Shaping a nanobody against the tellurite resistance protein TerB

The target, TerB from Xaviernesmea: MPTSASPQDALVYVMVMVAAADAVMADPELRRIGHIVRSLPVFDDFTDHRLVRAARDCATLLAGPEGLDITLEVVREALPTRLHETAYALGAELAAADGRLRLEEMRLLDMLRERLGLDRLVCAALDRAAIARSRRAPSQTT

The starting nanobody (VHH): EVQLVESGGGVVQPGGSLRLSCVASRIDVSSSTNAWYRQTPGNQRDWLATIIPSGYTVYADSVKGRFTVSRDNAKNTVYLQMNSLRPEDTALYYCRDSDGGYWGQGTLVTVSS

Computed backbone of the complex, before any changes:
């Protein structure tokens, strides 16, 4: 029987795709993915070793011809429906890290929405929540 | 130097089956993403199937349910089992390894009566 990616691995793939959307993924982005993984209950018992393996697997998949489309299909097949909104929310959180969504990240999130069959209004709300959560406090030094 | 050698191609009747093999040297197939592609004259290579290091497999819609990718780590070999073959499956079949972007030479599959 073919083995499938775990739902947790697929959530990591979503975050890696977004982090690498318009450039090679940098060390700060990988550290941010690690922080998210450690902080959410969907990743209970998910080890750092497994995170590194999942990120590496995703990177090898993305490097191939049509790697983005293939990676999206892996995600769609691996995620139960109850985690589709979770996947989008995590992608949006990564994309919104700078306080705004860039064009390439918006395009990628739209592809994710379509592939997972998510409602446009739900995704718009998740985008807005991600932006709201990424804001910095006003400066206190003058 | 990394080499990928495909074999197992041939002539088969519609509805028949073939198993293609891709033997790798100087690379460990268990640690890389491996994929099968095919190409008809005058066209770009079409992706068919991928297997990632964890063992997960994914297929193009055109072959889903008919083709199965697998690997044998002891033989350092990736396989493509092709069932219910159709005349439109006639092509040159390639394997690819993602670690370094290597391609094999191709093996010809002809589906005709």

The site combines a helical surface of TerB, including its T60, L61, I70 and V74, with loops at its T3 to A5 and P65. Numbering is sequential along each chain, with no antibody scheme, and residues belong to the binder unless assigned to the target. All structures and outcomes here come from a prediction model rather than measurement, so real binding may differ.

At the start, CDR2 lays I52 against target L61, Y56 against target T3 to A5 and V74, and V58 against target E73 and V74. In CDR1, T33 hydrogen bonds to target T60. Framework W47 covers target I70, while Y37, W103 and the CDR3 residue R96 gather around target P65. Each step mutates the current lead, the best design so far.

1. P53->L/Y56->F, both in CDR2, ranks better than the start. Leucine, like proline, only brushes target D57, and now also grazes target R53. Without its hydroxyl, residue 56 cannot hydrogen bond to target E77, and the ring rests on target A5, E77 and A78. Elsewhere T50 meets target I70, and T33 loses its bond to target T60. The altered packing may help, but neither mutation can take sole credit. Both are carried forward.

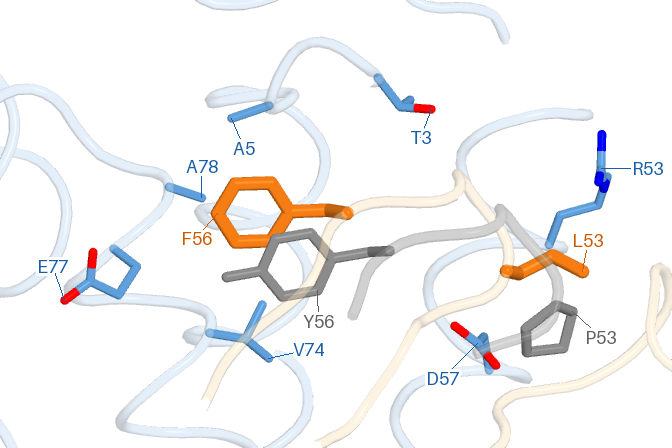
Y56->F/P53->L near target A5, R53, D57 and E77, with old side chains gray, new ones orange and target residues blue. The close-ups each come from a single predicted structure, whose polar contacts are dashed; the text goes by what most predictions agree on, which may be fewer bonds.

2. G55->D/R96->V scores far below the current lead. G55 in CDR2 lightly touches target T3, and R96 lies against target P65. The variant cannot be placed reliably, so its contacts are unknown. Aspartate may restrict the loop, and valine may be too short to replace arginine's packing.

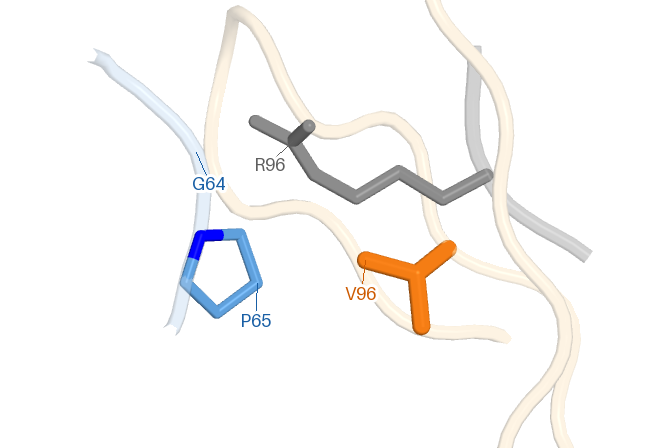
R96->V beside target G64 and P65.

3. With T50->Q/G55->T/S98->N, the nanobody is much less likely to bind, by the model. In the lead, T50 sits against target I70, while G55 and CDR3's S98 skim target T3 and T60, respectively. All three replacements are larger, so crowding is plausible, but there is no dependable complex to confirm it.

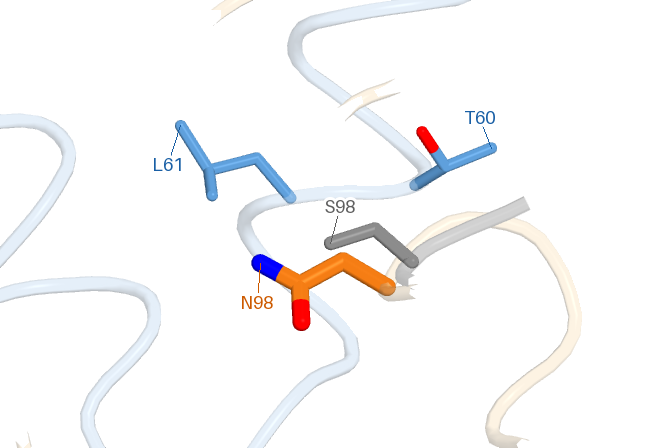
S98->N, overlaid on the earlier pose, near target T60 and L61.

4. L53->M/F56->D/V58->T ranks far worse, and its position on TerB is uncertain. L53 has only glancing contacts, but F56 covers target A5, E77 and A78, and V58 covers target E73, V74 and E77. Making both polar probably sacrifices hydrophobic packing, and aspartate may also repel target E77.

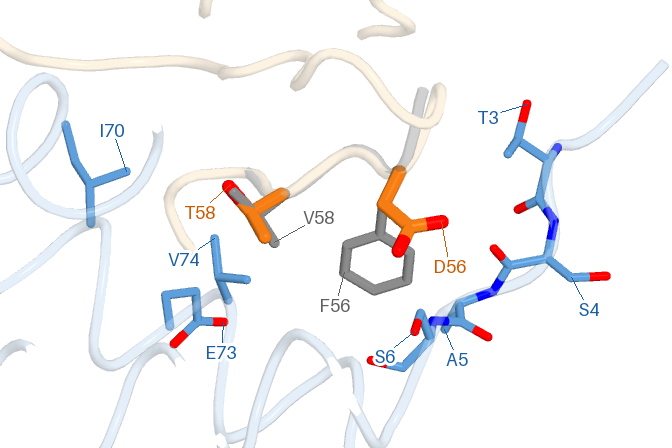
F56->D/V58->T, overlaid on the earlier pose, near target A5, I70, E73 and V74.

5. T33->V/G55->P/F56->Y is predicted to bind much more weakly, with no trustworthy binding geometry. Valine cannot make the hydrogen bond that T33 now forms with target D57, and proline restricts the backbone where glycine leaves it free. Tyrosine is accommodated at 56 in the starting design, so it seems the least likely cause.

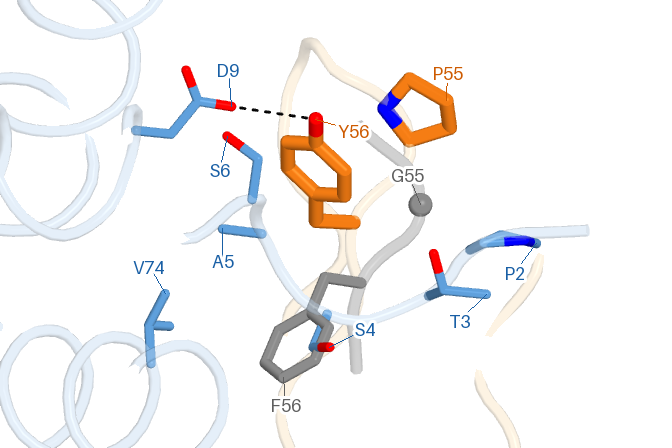
F56->Y/G55->P near target T3, S4, A5 and V74.

6. S98->T alone scores far below the current lead. Serine only grazes target T60, yet one added methyl group leaves the model unable to settle on a complex. So light a contact does not explain so large a loss.

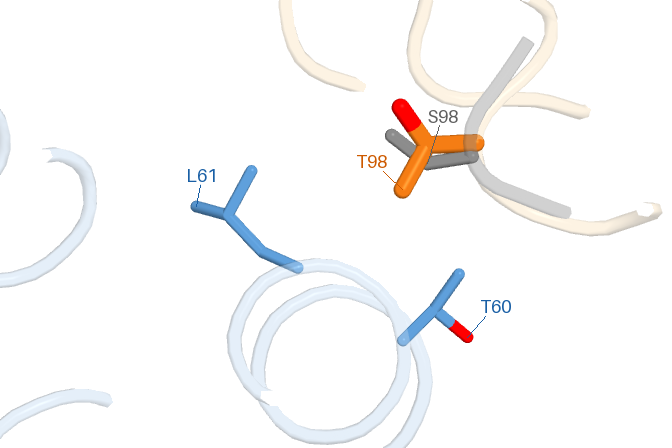
S98->T beside target T60 and L61.

7. G55->R makes binding much less likely, by the model, and gives no reliable pose. Glycine hardly touches target T3, so its value may lie in its small size or its backbone freedom. This isolated mutation suggests that losing G55 may also contribute in steps 2, 3 and 5.

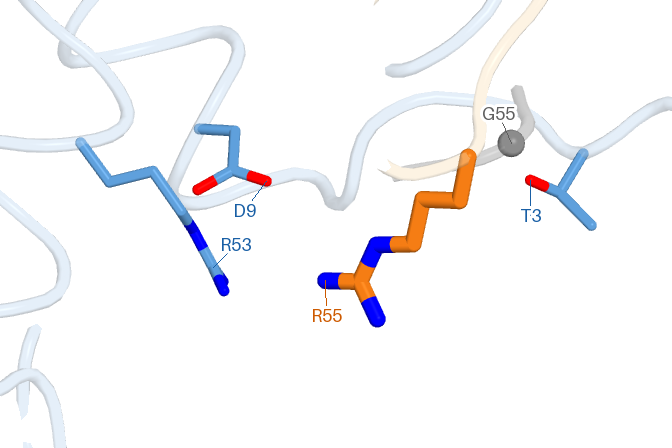
G55->R near target T3, D9 and R53.

8. For Y59->D/R96->K, the ranking is far worse and the placement uncertain. Y59 in CDR2 skims target E73, where an aspartate could be repelled. Lysine keeps the charge of R96 but lacks its flat guanidinium group and may fit less well against target P65. Either mutation could be responsible.

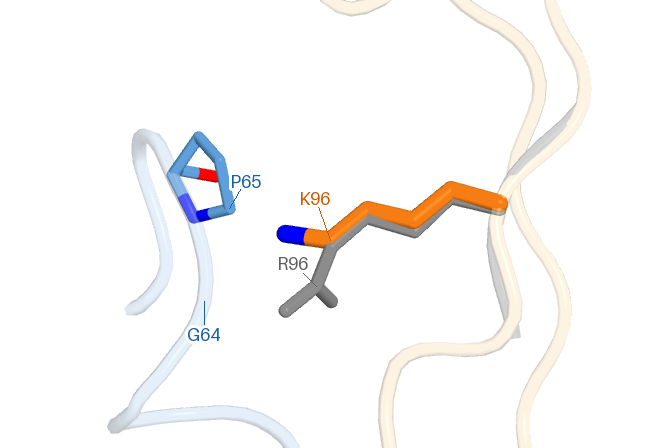
R96->K, overlaid on the earlier pose, beside target G64 and P65.

9. S31->D/T33->P/I52->L is predicted to bind more tightly, in a shifted pose. Residue 31 in CDR1, previously without a steady partner, gains a backbone hydrogen bond with target R56. P33 rests on target T60 in place of threonine's bond to target D57. Where I52 lay against target V74, L52 lies across target D57, T60 and L61. Y37 leaves target P65, W47 takes it up, and L53 settles against target R53 and R56. A closer fit along this helix probably underlies the gain, and all three mutations enter the current lead.

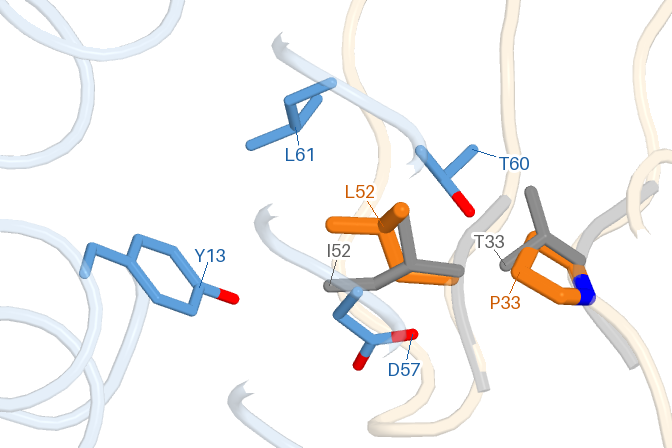
I52->L/T33->P, with the old binder overlaid on the new pose, near target D57, T60 and L61.

10. L52->V/V58->R/D99->A ranks far worse, and no clear complex emerges. Valine may not span the surface that L52 covers. Arginine brings bulk and charge where V58 now meets target L61, and alanine cannot keep the salt bridge between D99 in CDR3 and target R56. These possible costs cannot be separated.

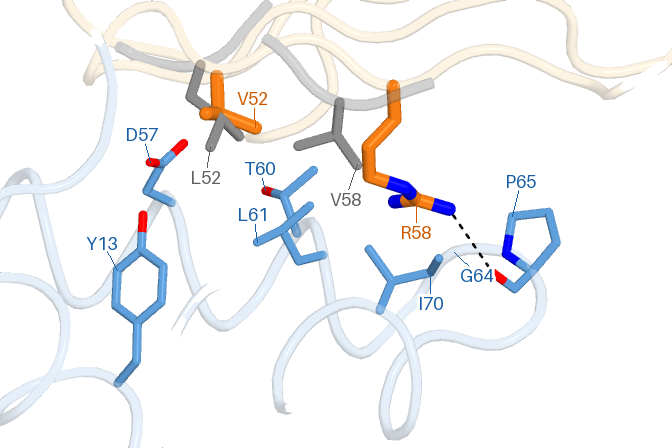
L52->V/V58->R near target D57, T60, L61 and I70.

11. D31->L/S32->D scores far below the current lead. L31 keeps the backbone hydrogen bond with target R56, and D32 turns serine's faint contact with that arginine into a salt bridge. The contacts do not account for the loss, a reminder that an added salt bridge need not improve a design.

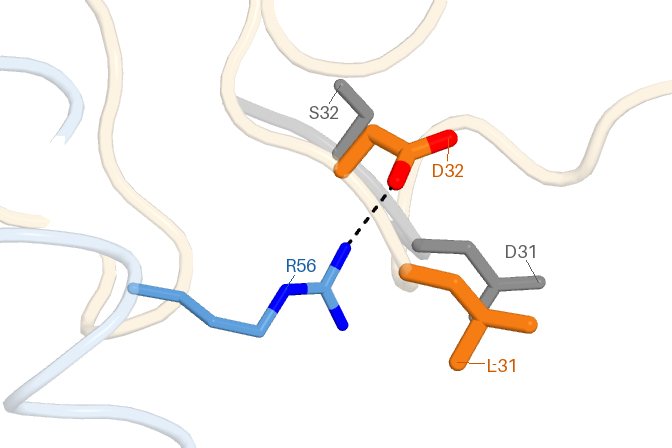
D31->L/S32->D beside target R56.

12. By the model, S54->Y/G55->L/D99->E is much less likely to bind, and its pose is unresolved. In the lead, S54 bonds to target D57 through both side-chain and backbone contacts, and G55 brushes target M1 and P2. Two bulky replacements may crowd this turn. Glutamate keeps the charge of D99, though its length could disturb the bridge to target R56.

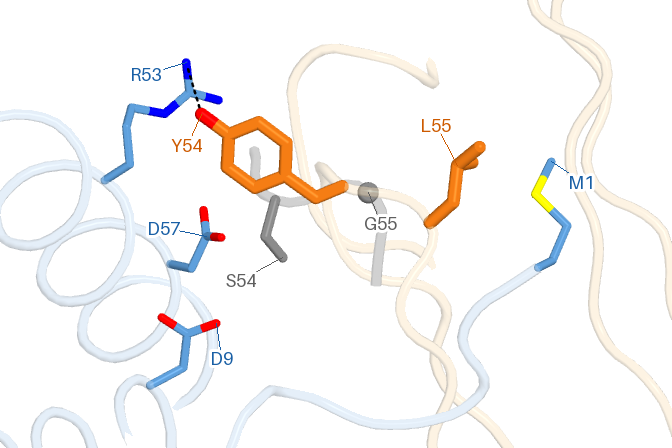
S54->Y/G55->L near target M1, D9, R53 and D57.

13. T57->S in CDR2 scores above the current lead. Both residues only graze target M1. Elsewhere, T68 comes to rest on target M1, and S54 loses its side-chain bond to target D57. The gain follows from removing one methyl group, although the contacts give no clear reason. S57 is kept.

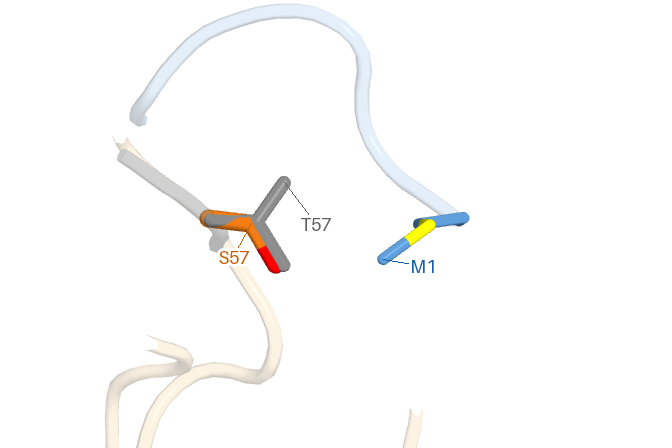
T57->S beside target M1.

14. D28->I/S32->N, both in CDR1, is predicted to bind more weakly. Residue 28 has no steady target contact in either form, while N32 turns a light touch on target R56 into a hydrogen bond. The interface offers no explanation, and the cost may lie in the loop's own shape.

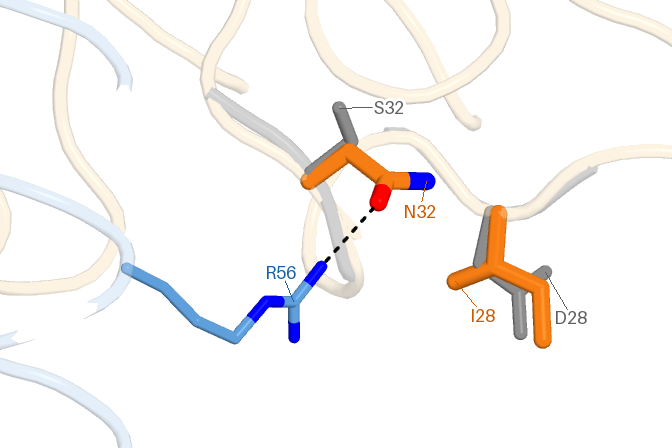
S32->N/D28->I with target R56.

15. D31->E/S98->V ranks better. E31 keeps the backbone bond with target R56 and adds a salt bridge to target R53, plausibly through its longer reach. S30 gains a backbone bond with target R53 and V58 meets target I70, while T68 leaves target M1. V98, like serine, only skims target T60. The contacts point toward E31, but it is not tested alone. Valine's acceptance also argues against branching as a simple explanation for step 6. Both mutations join the current lead.

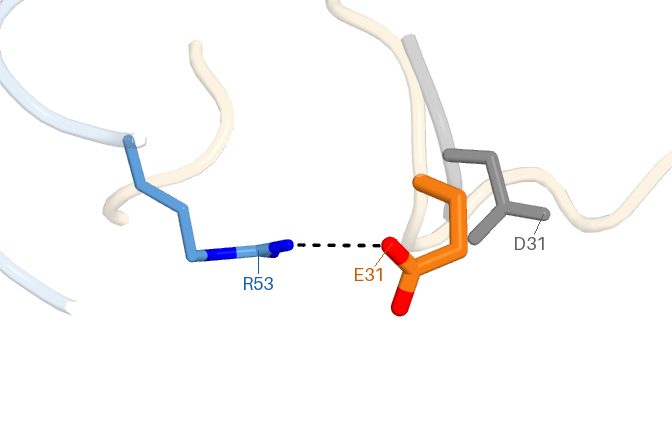
D31->E beside target R53.

16. With P33->T/L53->I, predicted binding is much weaker and the complex is poorly defined. In the lead, P33 rests on target T60, and L53 lies along target R53, R56 and D57, with a backbone bond to the last. Threonine may loosen CDR1, and isoleucine, branching nearer the backbone, may fit the helix less well.

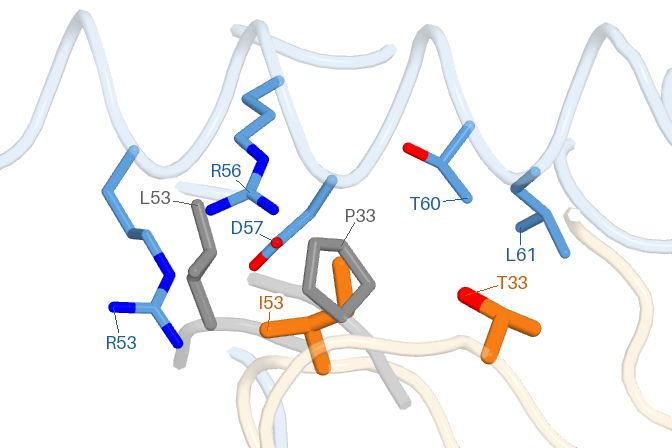
L53->I/P33->T near target R53, R56, D57 and T60.

17. S32->D/F56->I ranks about level with the current lead. D32 again replaces a faint contact with a salt bridge to target R56. Whereas F56 covers target T3, S4, A5 and V74, I56 covers target P2, S4 and A5. The mutations may be neutral or may offset each other, and neither is kept. Tolerance of D32 here casts suspicion on L31 in step 11, though the backgrounds differ.

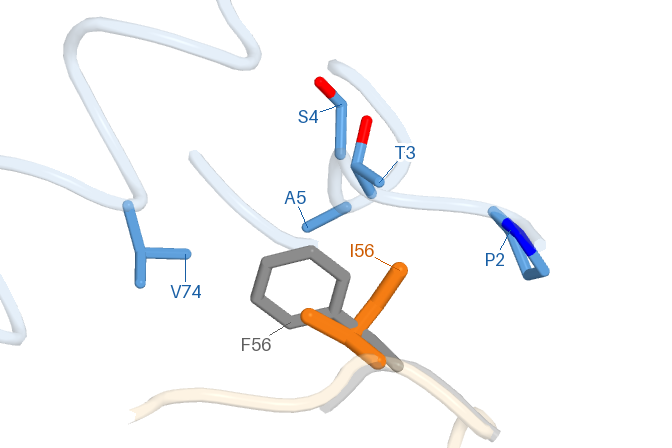
F56->I near target P2, T3, S4, A5 and V74.

18. L52->I/S54->G scores far below the current lead. I52 still meets target D57 and L61 but loses target T60, while G54 keeps the backbone bond with target D57. Both S30 and E31 lose their links to target R53. A changed shape or extra flexibility in CDR2 may therefore unsettle CDR1 as well.

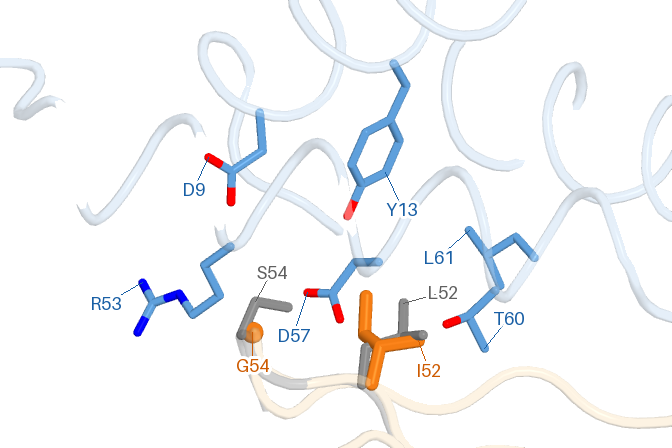
L52->I/S54->G near target R53, D57, T60 and L61.

The best design overall comes from step 15 and ranks far better than the start, with a confidently predicted interface. Relative to the start, it carries S31->E/T33->P/I52->L/P53->L/Y56->F/T57->S/S98->V.

Its sequence: EVQLVESGGGVVQPGGSLRLSCVASRIDVSESPNAWYRQTPGNQRDWLATILLSGFSVYADSVKGRFTVSRDNAKNTVYLQMNSLRPEDTALYYCRDVDGGYWGQGTLVTVSS

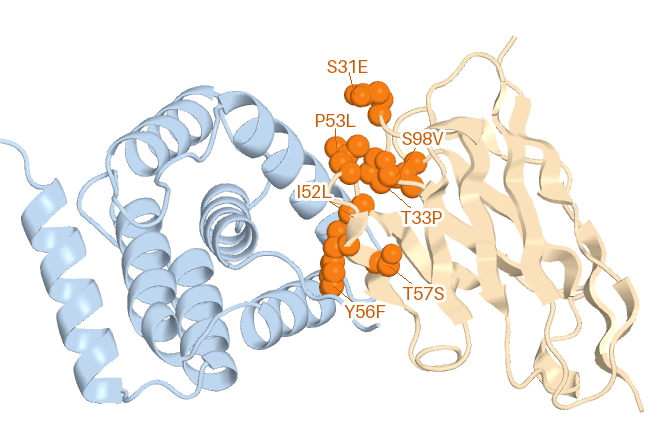
The whole final complex, with TerB pale blue, the nanobody pale orange and side chains that differ from the start as orange spheres.

Against TerB, the predictions favor nonpolar packing along the target helix from R53 to L61, supplied by the binder's P33, L52 and L53. Acidic residues complement the arginines of that helix, with E31 pairing with target R53 and D99 with target R56. S30 and S54 add backbone hydrogen bonds. Beside this core, the predictions favor a hydrophobic residue at 56 against the target's N-terminal loop, V58 against target L61 and I70, and W47 against target P65 and I70. Serine is preferred to threonine at binder position 57.

The clearest mutations to avoid are G55->R and S98->T, each costly alone in an early lead, and every variant lacking G55 ranks far worse. Evidence from combined mutations also weighs against valine or isoleucine in place of L52, isoleucine in place of L53, charge at 56 or 58, and bulk at 54. Extra bonds from position 32 to target R56 bring no predicted gain in the combinations tried.